# Designing a nanobody against an avidin family protein

Target, an avidin family protein from an unclassified Nitrosospira: MIVFCSAGVSASSIDPPMLGNAKRISGKWVGHYECFDGKTGVTLMLTGHKNGKVEGSFSFYPMSSSADMATGRFALVGFYYYDGSMILDSGAWIEKPEGHETISLRGKVNPEFDTFTGTVPECFNAEFSLEKMQRLHYDKTLD

Starting nanobody, numbered sequentially along its chain: EVQLVESGGGVVQPGGSLRLSCVASRIIDEFHPMAWYRQTPGNQRDWLATIITERFIFYADSVKGRFTVSRDNAKNTVYLQMNSLRPEDTALYYCRDQERGYWGQGTLVTVSS

Computed backbone of the complex, before any changes:
């Protein structure tokens, strides 16, 4: 039996997505997600690197009347891929509220680098949507 | 560490208006989430509103349309404009740094004839 290796070896067997330049990921991203019974506000402070590494922090806070008034913050580490995919995993707690667990984010950044949407695996793949704060508006009288 | 000081509480008749202020001891960036809560005796604090930016403001259904949150970053101040006040709005009102979890001391609002 002759086995042929094609010149274009199957991407599904050996080619994970290539890391992309994450410098445009850097900045502040805000939004929310909703598990079962409440909205949770989210602020990410991210630093992205040319080699695709992303690091930063995840802050969460209540946005509903049912809030356990917990706020918290934990480190994030992850990677941005050239196809727009981004995976952010939790690191160490920075400010840990009682009875809370960290989460991860898996999703896609749009080509304009102003939205990051995806799912929260720890919350039964609940959907999230975050917007990048693209620029600080100076006092309009100075522009 | 940030210290938060609320002011502007007082006694007002039903249908009246008050504006609360919350002054922070350190500069709050314009994307820093701040919130207002209130508490009646024997109850948990109720979330009223969160402001991140002028474009990202969320209200509890109980106050939507009557209360407006704004901020003046130059003064390190967040405001709560309360209109069409009702007796059930009587409470101790707190501002909160939503990201860091710091609370103010509260300001009392009493709505009565």

Every structure and every effect on binding described here is a computer prediction, not a measurement.

## 1. What does F56L do in CDR2?

This variant outperforms the starting design in silico and becomes the running best. The binder's Phe56 lies against target Val30, Glu131 and Met133, whereas the smaller leucine keeps only Val30. The shorter reach does not explain the gain, though a compact aliphatic side chain may sit more comfortably on this strand.

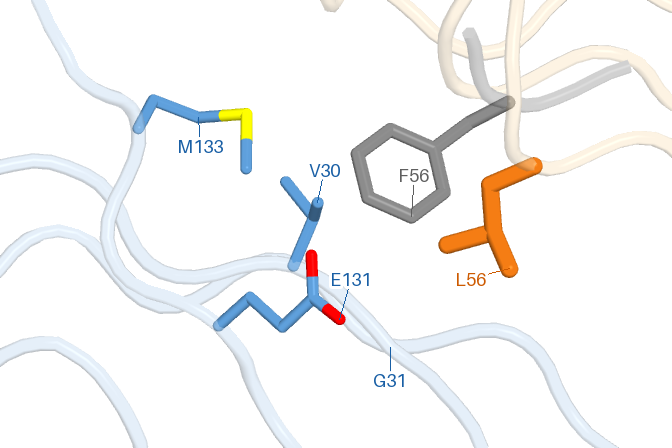
F56L beside target Val30, Glu131 and Met133, with the old side chain gray, the new one orange and target residues blue. Only one of the repeated predictions is pictured each time, with dashes for its possible hydrogen bonds; the description keeps to bonds found in a majority of the models.

## 2. How does F31R fare in CDR1?

It underperforms the running best by a wide margin in silico. The binder's Phe31 rests on target Lys28 and Met133, and with arginine there the nanobody finds no reliable placement. Trading a nonpolar ring for a positive charge seems unsuitable with the rest of the binder unchanged.

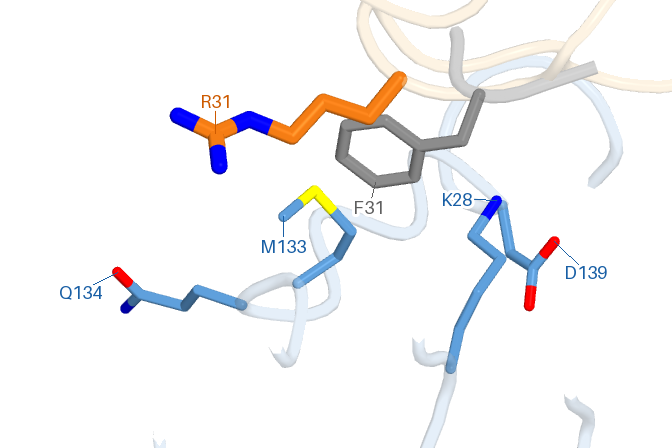
F31R near target Lys28, Met133 and Gln134.

## 3. What comes of F31K/I52F/R100H?

The combination underperforms in silico. Binder Lys31 keeps target Met133 and makes a backbone hydrogen bond to Lys28 in place of packing against it. In CDR2, Phe52 adds target Gly31 to the Val30, Tyr61 and Met63 that isoleucine covers. In CDR3, His100 removes a positive charge near target Arg73 but makes no lasting contact. Binder Arg96 also loses its packing on target Met69, and no single mutation can be blamed.

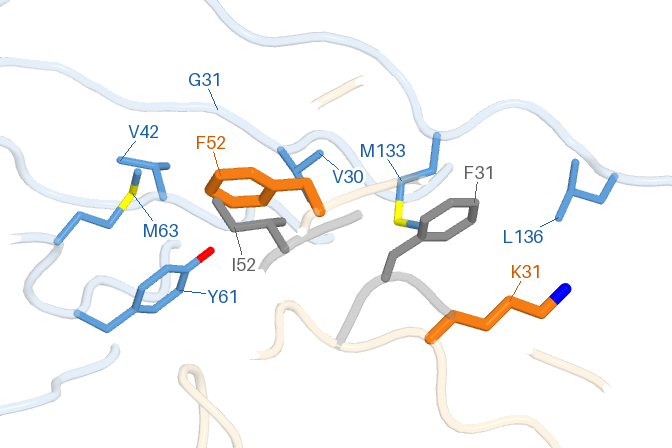
I52F and F31K among target Val30, Gly31, Tyr61, Met63 and Met133.

## 4. And I52M on its own?

In silico, it underperforms the running best. The longer, flexible methionine keeps target Val30, Tyr61 and Met63 and also reaches Gly31, while binder Glu99 loses its hydrogen bond to target Ser59. Wider coverage of this hydrophobic patch is apparently not enough in this background.

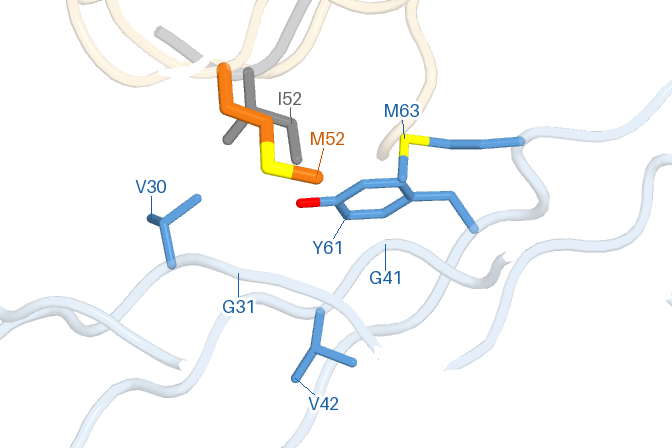
I52M with target Val30, Gly31, Tyr61 and Met63.

## 5. Where does F31Y/I52V/R100L lead?

This variant underperforms heavily in silico. Binder Tyr31 leaves target Lys28 to lie against Met133 and Gln134, the shorter Val52 no longer reaches target Met63, and Leu100 only grazes target Arg73 and Glu95. Binder Thr50 also lets go of Met63. Thinner packing around that methionine may contribute, although the mutations cannot be separated.

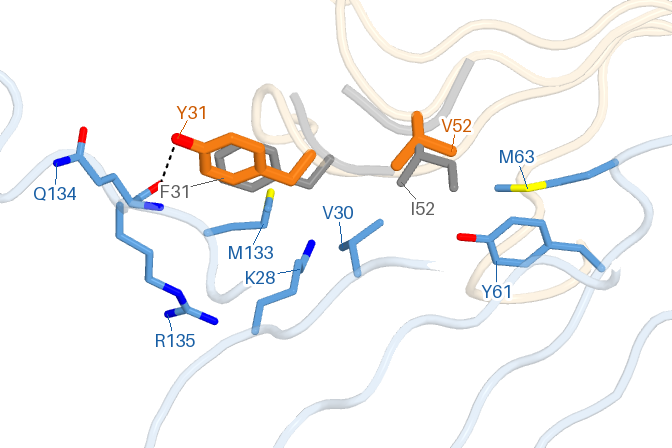
F31Y and I52V near target Lys28, Val30, Met63 and Met133.

## 6. What is the effect of T50S/L56W/Q98P?

The trio underperforms in silico, and the nanobody sits differently. Binder Ser50 moves its hydrogen bond from the backbone of target Pro62 to that of Met63. Bulky Trp56 leaves target Val30 for Gly31, His32 and the stretch from Ser129 to Glu131. In CDR3, Pro98 cannot donate the hydrogen bond that glutamine gives to the target's Pro62 backbone. The new contacts may not repay those given up.

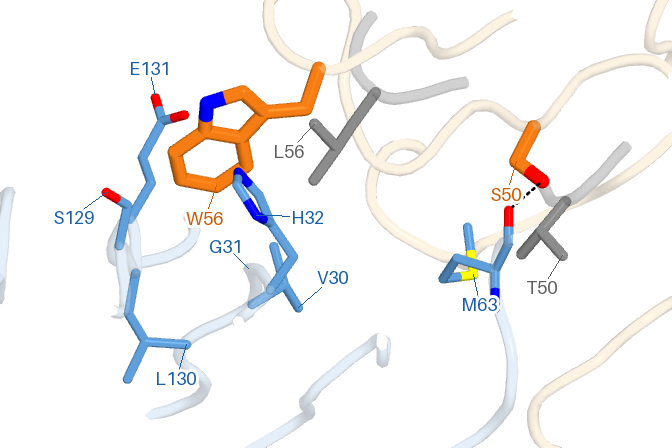
L56W and T50S with target Val30, His32, Met63 and Glu131.

## 7. How does E99I compare?

It performs about level with the running best in silico, and is not carried forward. Binder Glu99, in CDR3, hydrogen-bonds to target Ser59, while isoleucine rests against target Thr43 instead. That hydrogen bond appears dispensable here, or else the new contacts offset its loss.

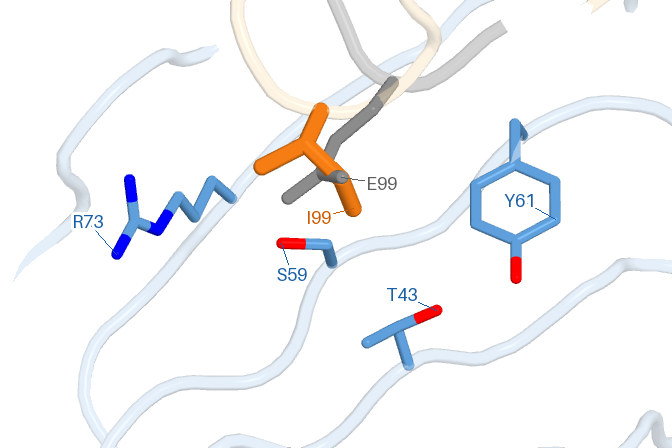
E99I near target Thr43, Ser59 and Tyr61.

## 8. What happens with F31R/I52L/F58Y?

In silico, the variant underperforms by a large margin. Binder Arg31 swaps the phenylalanine's packing on target Lys28 for a backbone hydrogen bond and lies along Met133 and Leu136. Leu52 has the same partners as isoleucine. Tyr58, in CDR2, keeps target Lys39 and Met63 but loses His32, and binder Asp29 loses its salt bridge to target Lys28. These losses may matter, but none is tested alone.

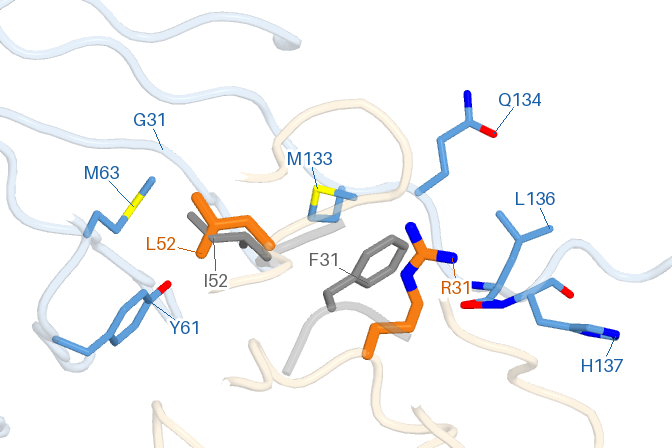
F31R and I52L with target Tyr61, Met63, Met133 and Leu136.

## 9. What does I57K do?

It strongly underperforms in silico. Neither isoleucine nor lysine at this CDR2 position makes a lasting contact with the target, so direct contacts cannot explain the result. The nanobody shifts, with its Tyr37, Thr50 and Phe58 losing target Met69, Met63 and His32, respectively. Ile57 may help shape the loop that presents its neighbors.

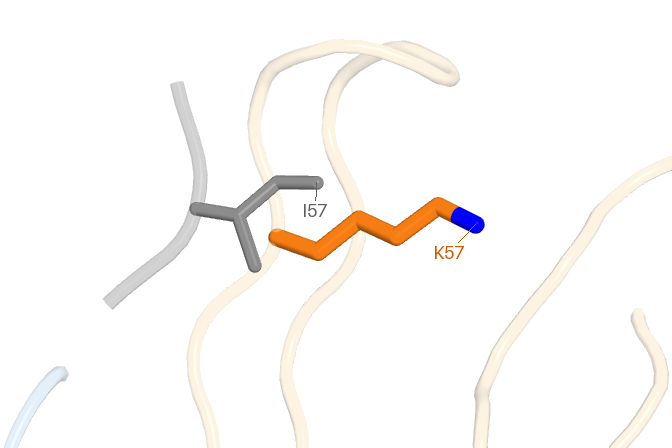
I57K, with no target residue close enough to be drawn.

## 10. How is P33E received?

This mutation underperforms severely in silico. The binder's Pro33, in CDR1, sits against the ring of target Tyr61, and glutamate leaves the complex without a dependable predicted arrangement. A longer, charged side chain is probably hard to accommodate against that aromatic surface.

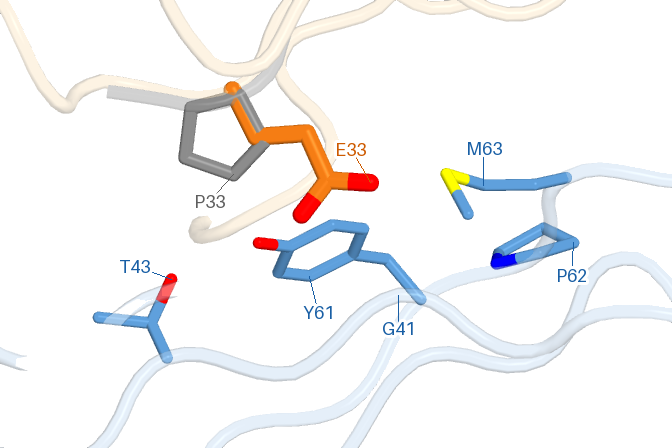
P33E, laid onto the earlier design's pose, near target Thr43, Tyr61 and Met63.

## 11. What follows from E99Q/R100T/G101E in CDR3?

Together they underperform markedly in silico. Binder Gln99 keeps the hydrogen bond to target Ser59 and adds contact with Thr43. Thr100 ends the like-charge pairing with target Arg73, but it and Glu101 merely brush target Glu95. Placing one acid near another, or losing glycine's flexibility, could be costly, though neither explanation is isolated.

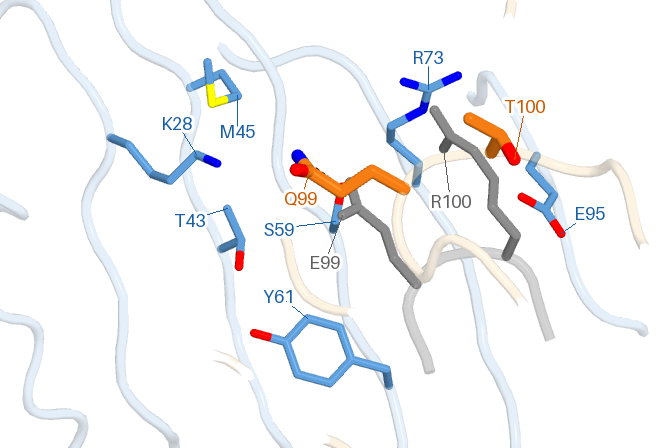
E99Q and R100T near target Thr43, Ser59, Arg73 and Glu95.

## 12. What about F31R/P33A/I52M?

This variant outperforms the running best in silico and takes its place, carrying these mutations forward with F56L. Binder Arg31 lies along target Met133 and Leu136 and hydrogen-bonds to the Gln134 backbone, while its own backbone bonds to target Lys28. Ala33 keeps the proline's contact with target Tyr61, and Met52 extends to target Gly31. The salt bridge to target Lys28 passes from binder Asp29 to Glu99, which also trades its hydrogen bond with target Ser59 for one with Thr43.

F31R and I52M each underperform alone, so their value depends on context. Alanine may free CDR1 to settle differently, but P33A is never tested by itself.

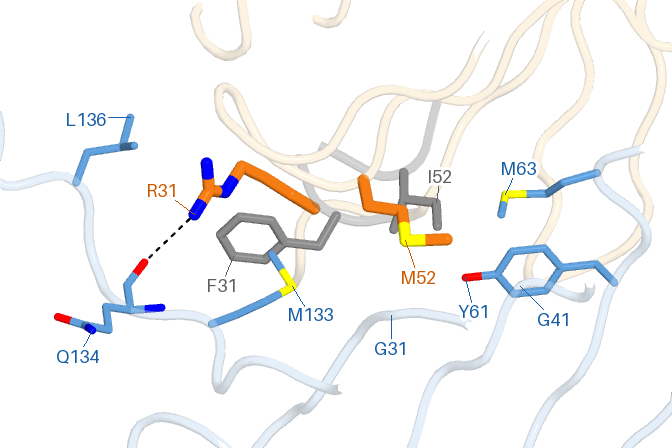
I52M and F31R with target Gly31, Tyr61, Met63, Met133, Gln134 and Leu136.

## 13. How does R31F/T50Y/E99I turn out?

It underperforms the new running best dramatically in silico, with no trustworthy placement. Phenylalanine cannot supply binder Arg31's side-chain hydrogen bond to target Gln134, and tyrosine adds bulk where binder Thr50 meets target Met63. Isoleucine cannot reproduce binder Glu99's polar links to target Lys28 and Thr43, links it lacked when E99I proved neutral. Any of these could contribute.

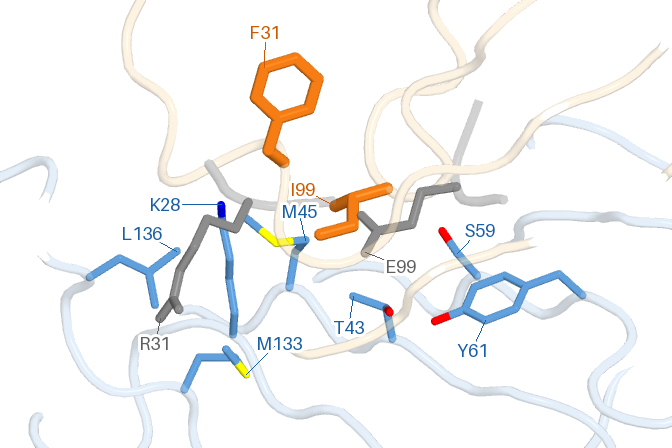
E99I and R31F near target Lys28, Thr43, Met133 and Leu136.

## 14. What results from R31P/F58L/R96L?

The set underperforms greatly in silico, although many contacts survive. Binder Pro31 retains target Lys28, Met133 and Leu136 but loses the hydrogen bond to Gln134. Leu58 still meets target His32 and Met63. In CDR3, Leu96 gives up arginine's faint contact with target Pro62, Met69 and Thr71. These modest changes do not readily explain so large a drop.

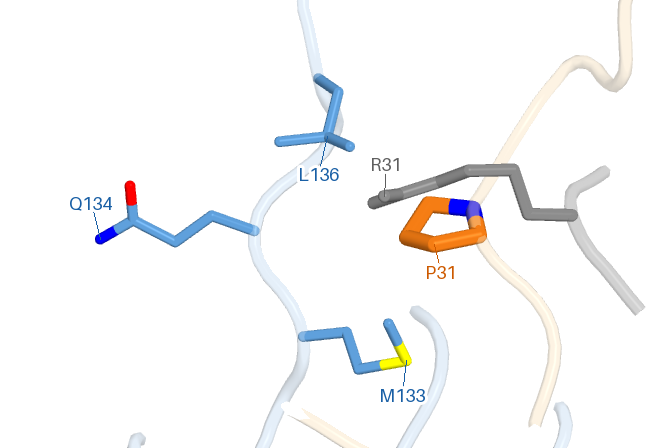
R31P beside target Met133, Gln134 and Leu136.

## 15. What does F58N do by itself?

In silico, it underperforms by a wide margin. The binder's Phe58 spans target His32 and Met63. The smaller, polar asparagine keeps Met63 and hydrogen-bonds to its backbone, but loses His32. The nanobody shifts, and its framework Trp103 leaves target Met69. The added hydrogen bond seems a poor substitute for the ring's broad nonpolar surface.

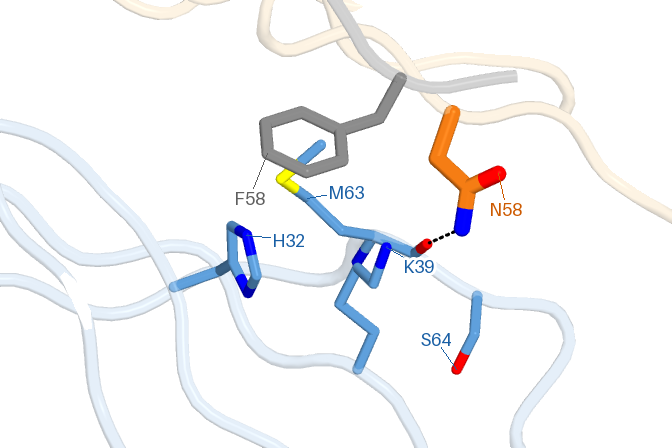
F58N with target His32, Lys39 and Met63.

## 16. And A33M/F58N/Q98M together?

This variant also underperforms heavily in silico, and yields no credible docking arrangement. Methionine enlarges binder position 33 against target Tyr61, Asn58 removes the ring beside target His32, and Met98 lacks the amide that hydrogen-bonds to the target's Pro62 backbone. Since F58N is damaging alone, the result says little about the other mutations.

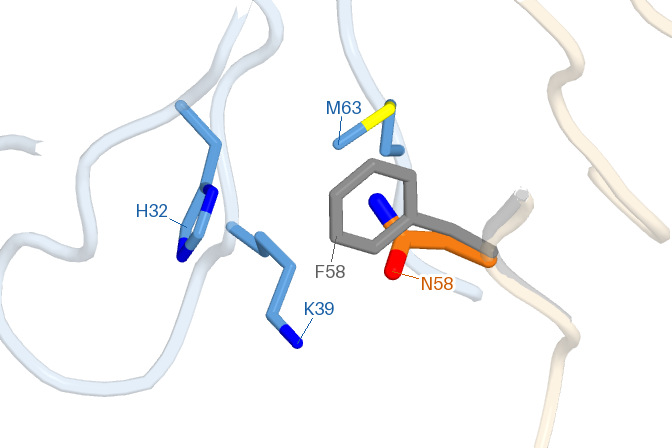
F58N, laid onto the earlier design's pose, near target His32, Lys39 and Met63.

## 17. How does M52I fare?

Restoring isoleucine sharply underperforms the running best in silico. Binder Ile52 keeps target Val30, Tyr61 and Met63 but loses Gly31. The nanobody moves, its Thr50 leaving target Met63 and its Phe58 leaving target His32, although its Asp29 regains the salt bridge to target Lys28. Methionine's reach seems to suit the binder with Arg31 and Ala33, even though isoleucine does better with Phe31 and Pro33.

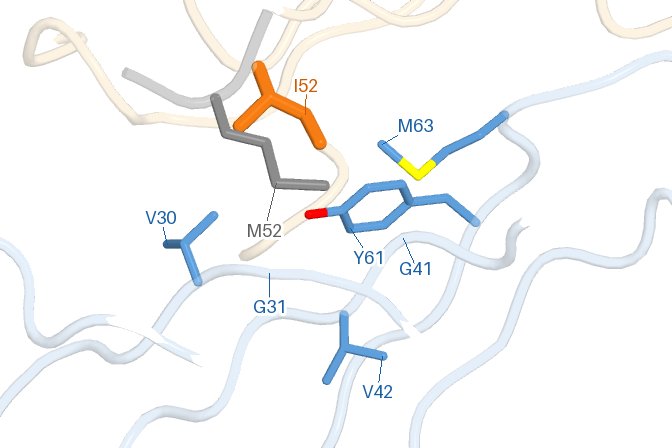
M52I among target Val30, Gly31, Tyr61 and Met63.

## What does this target want from a binder?

The best design overall is variant 12, carrying F31R/P33A/I52M/F56L. It far outperforms the starting nanobody in silico, with a confidently predicted interface.

Final sequence: EVQLVESGGGVVQPGGSLRLSCVASRIIDERHAMAWYRQTPGNQRDWLATIMTERLIFYADSVKGRFTVSRDNAKNTVYLQMNSLRPEDTALYYCRDQERGYWGQGTLVTVSS

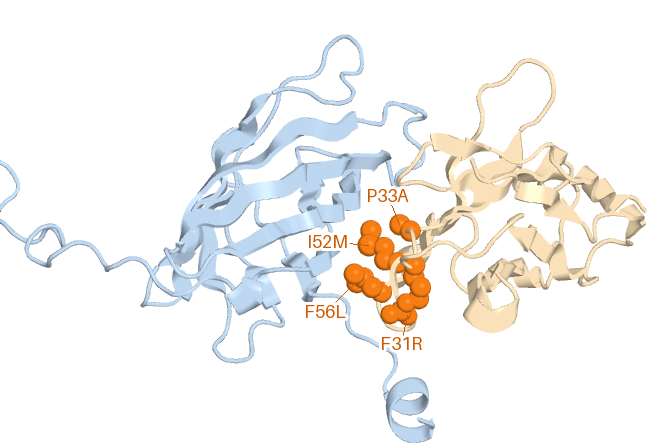
The final complex, with the target pale blue, the binder pale orange and the side chains that differ from the start as orange spheres.

The predictions favor nonpolar coverage of target Val30, His32, Tyr61 and Met63. On the binder, that means a flexible methionine at 52, a compact leucine at 56, a phenylalanine ring at 58 and a small side chain at 33. Framework Trp47 adds to the packing on target Met63, while framework Tyr37 and Trp103 cover target Met69.

Around that patch, the favored design places polar partners: binder Arg31 reaches the target's Gln134 backbone, Gln98 the target's Pro62 backbone, and Glu99 target Lys28 and Thr43. Arg31, Ala33 and Met52 are best treated as a set.

The predictions argue against glutamate at binder position 33, lysine at 57 and asparagine at 58. They also discourage introducing Arg31 or Met52 alone, and judging a mutation simply by the contacts it adds.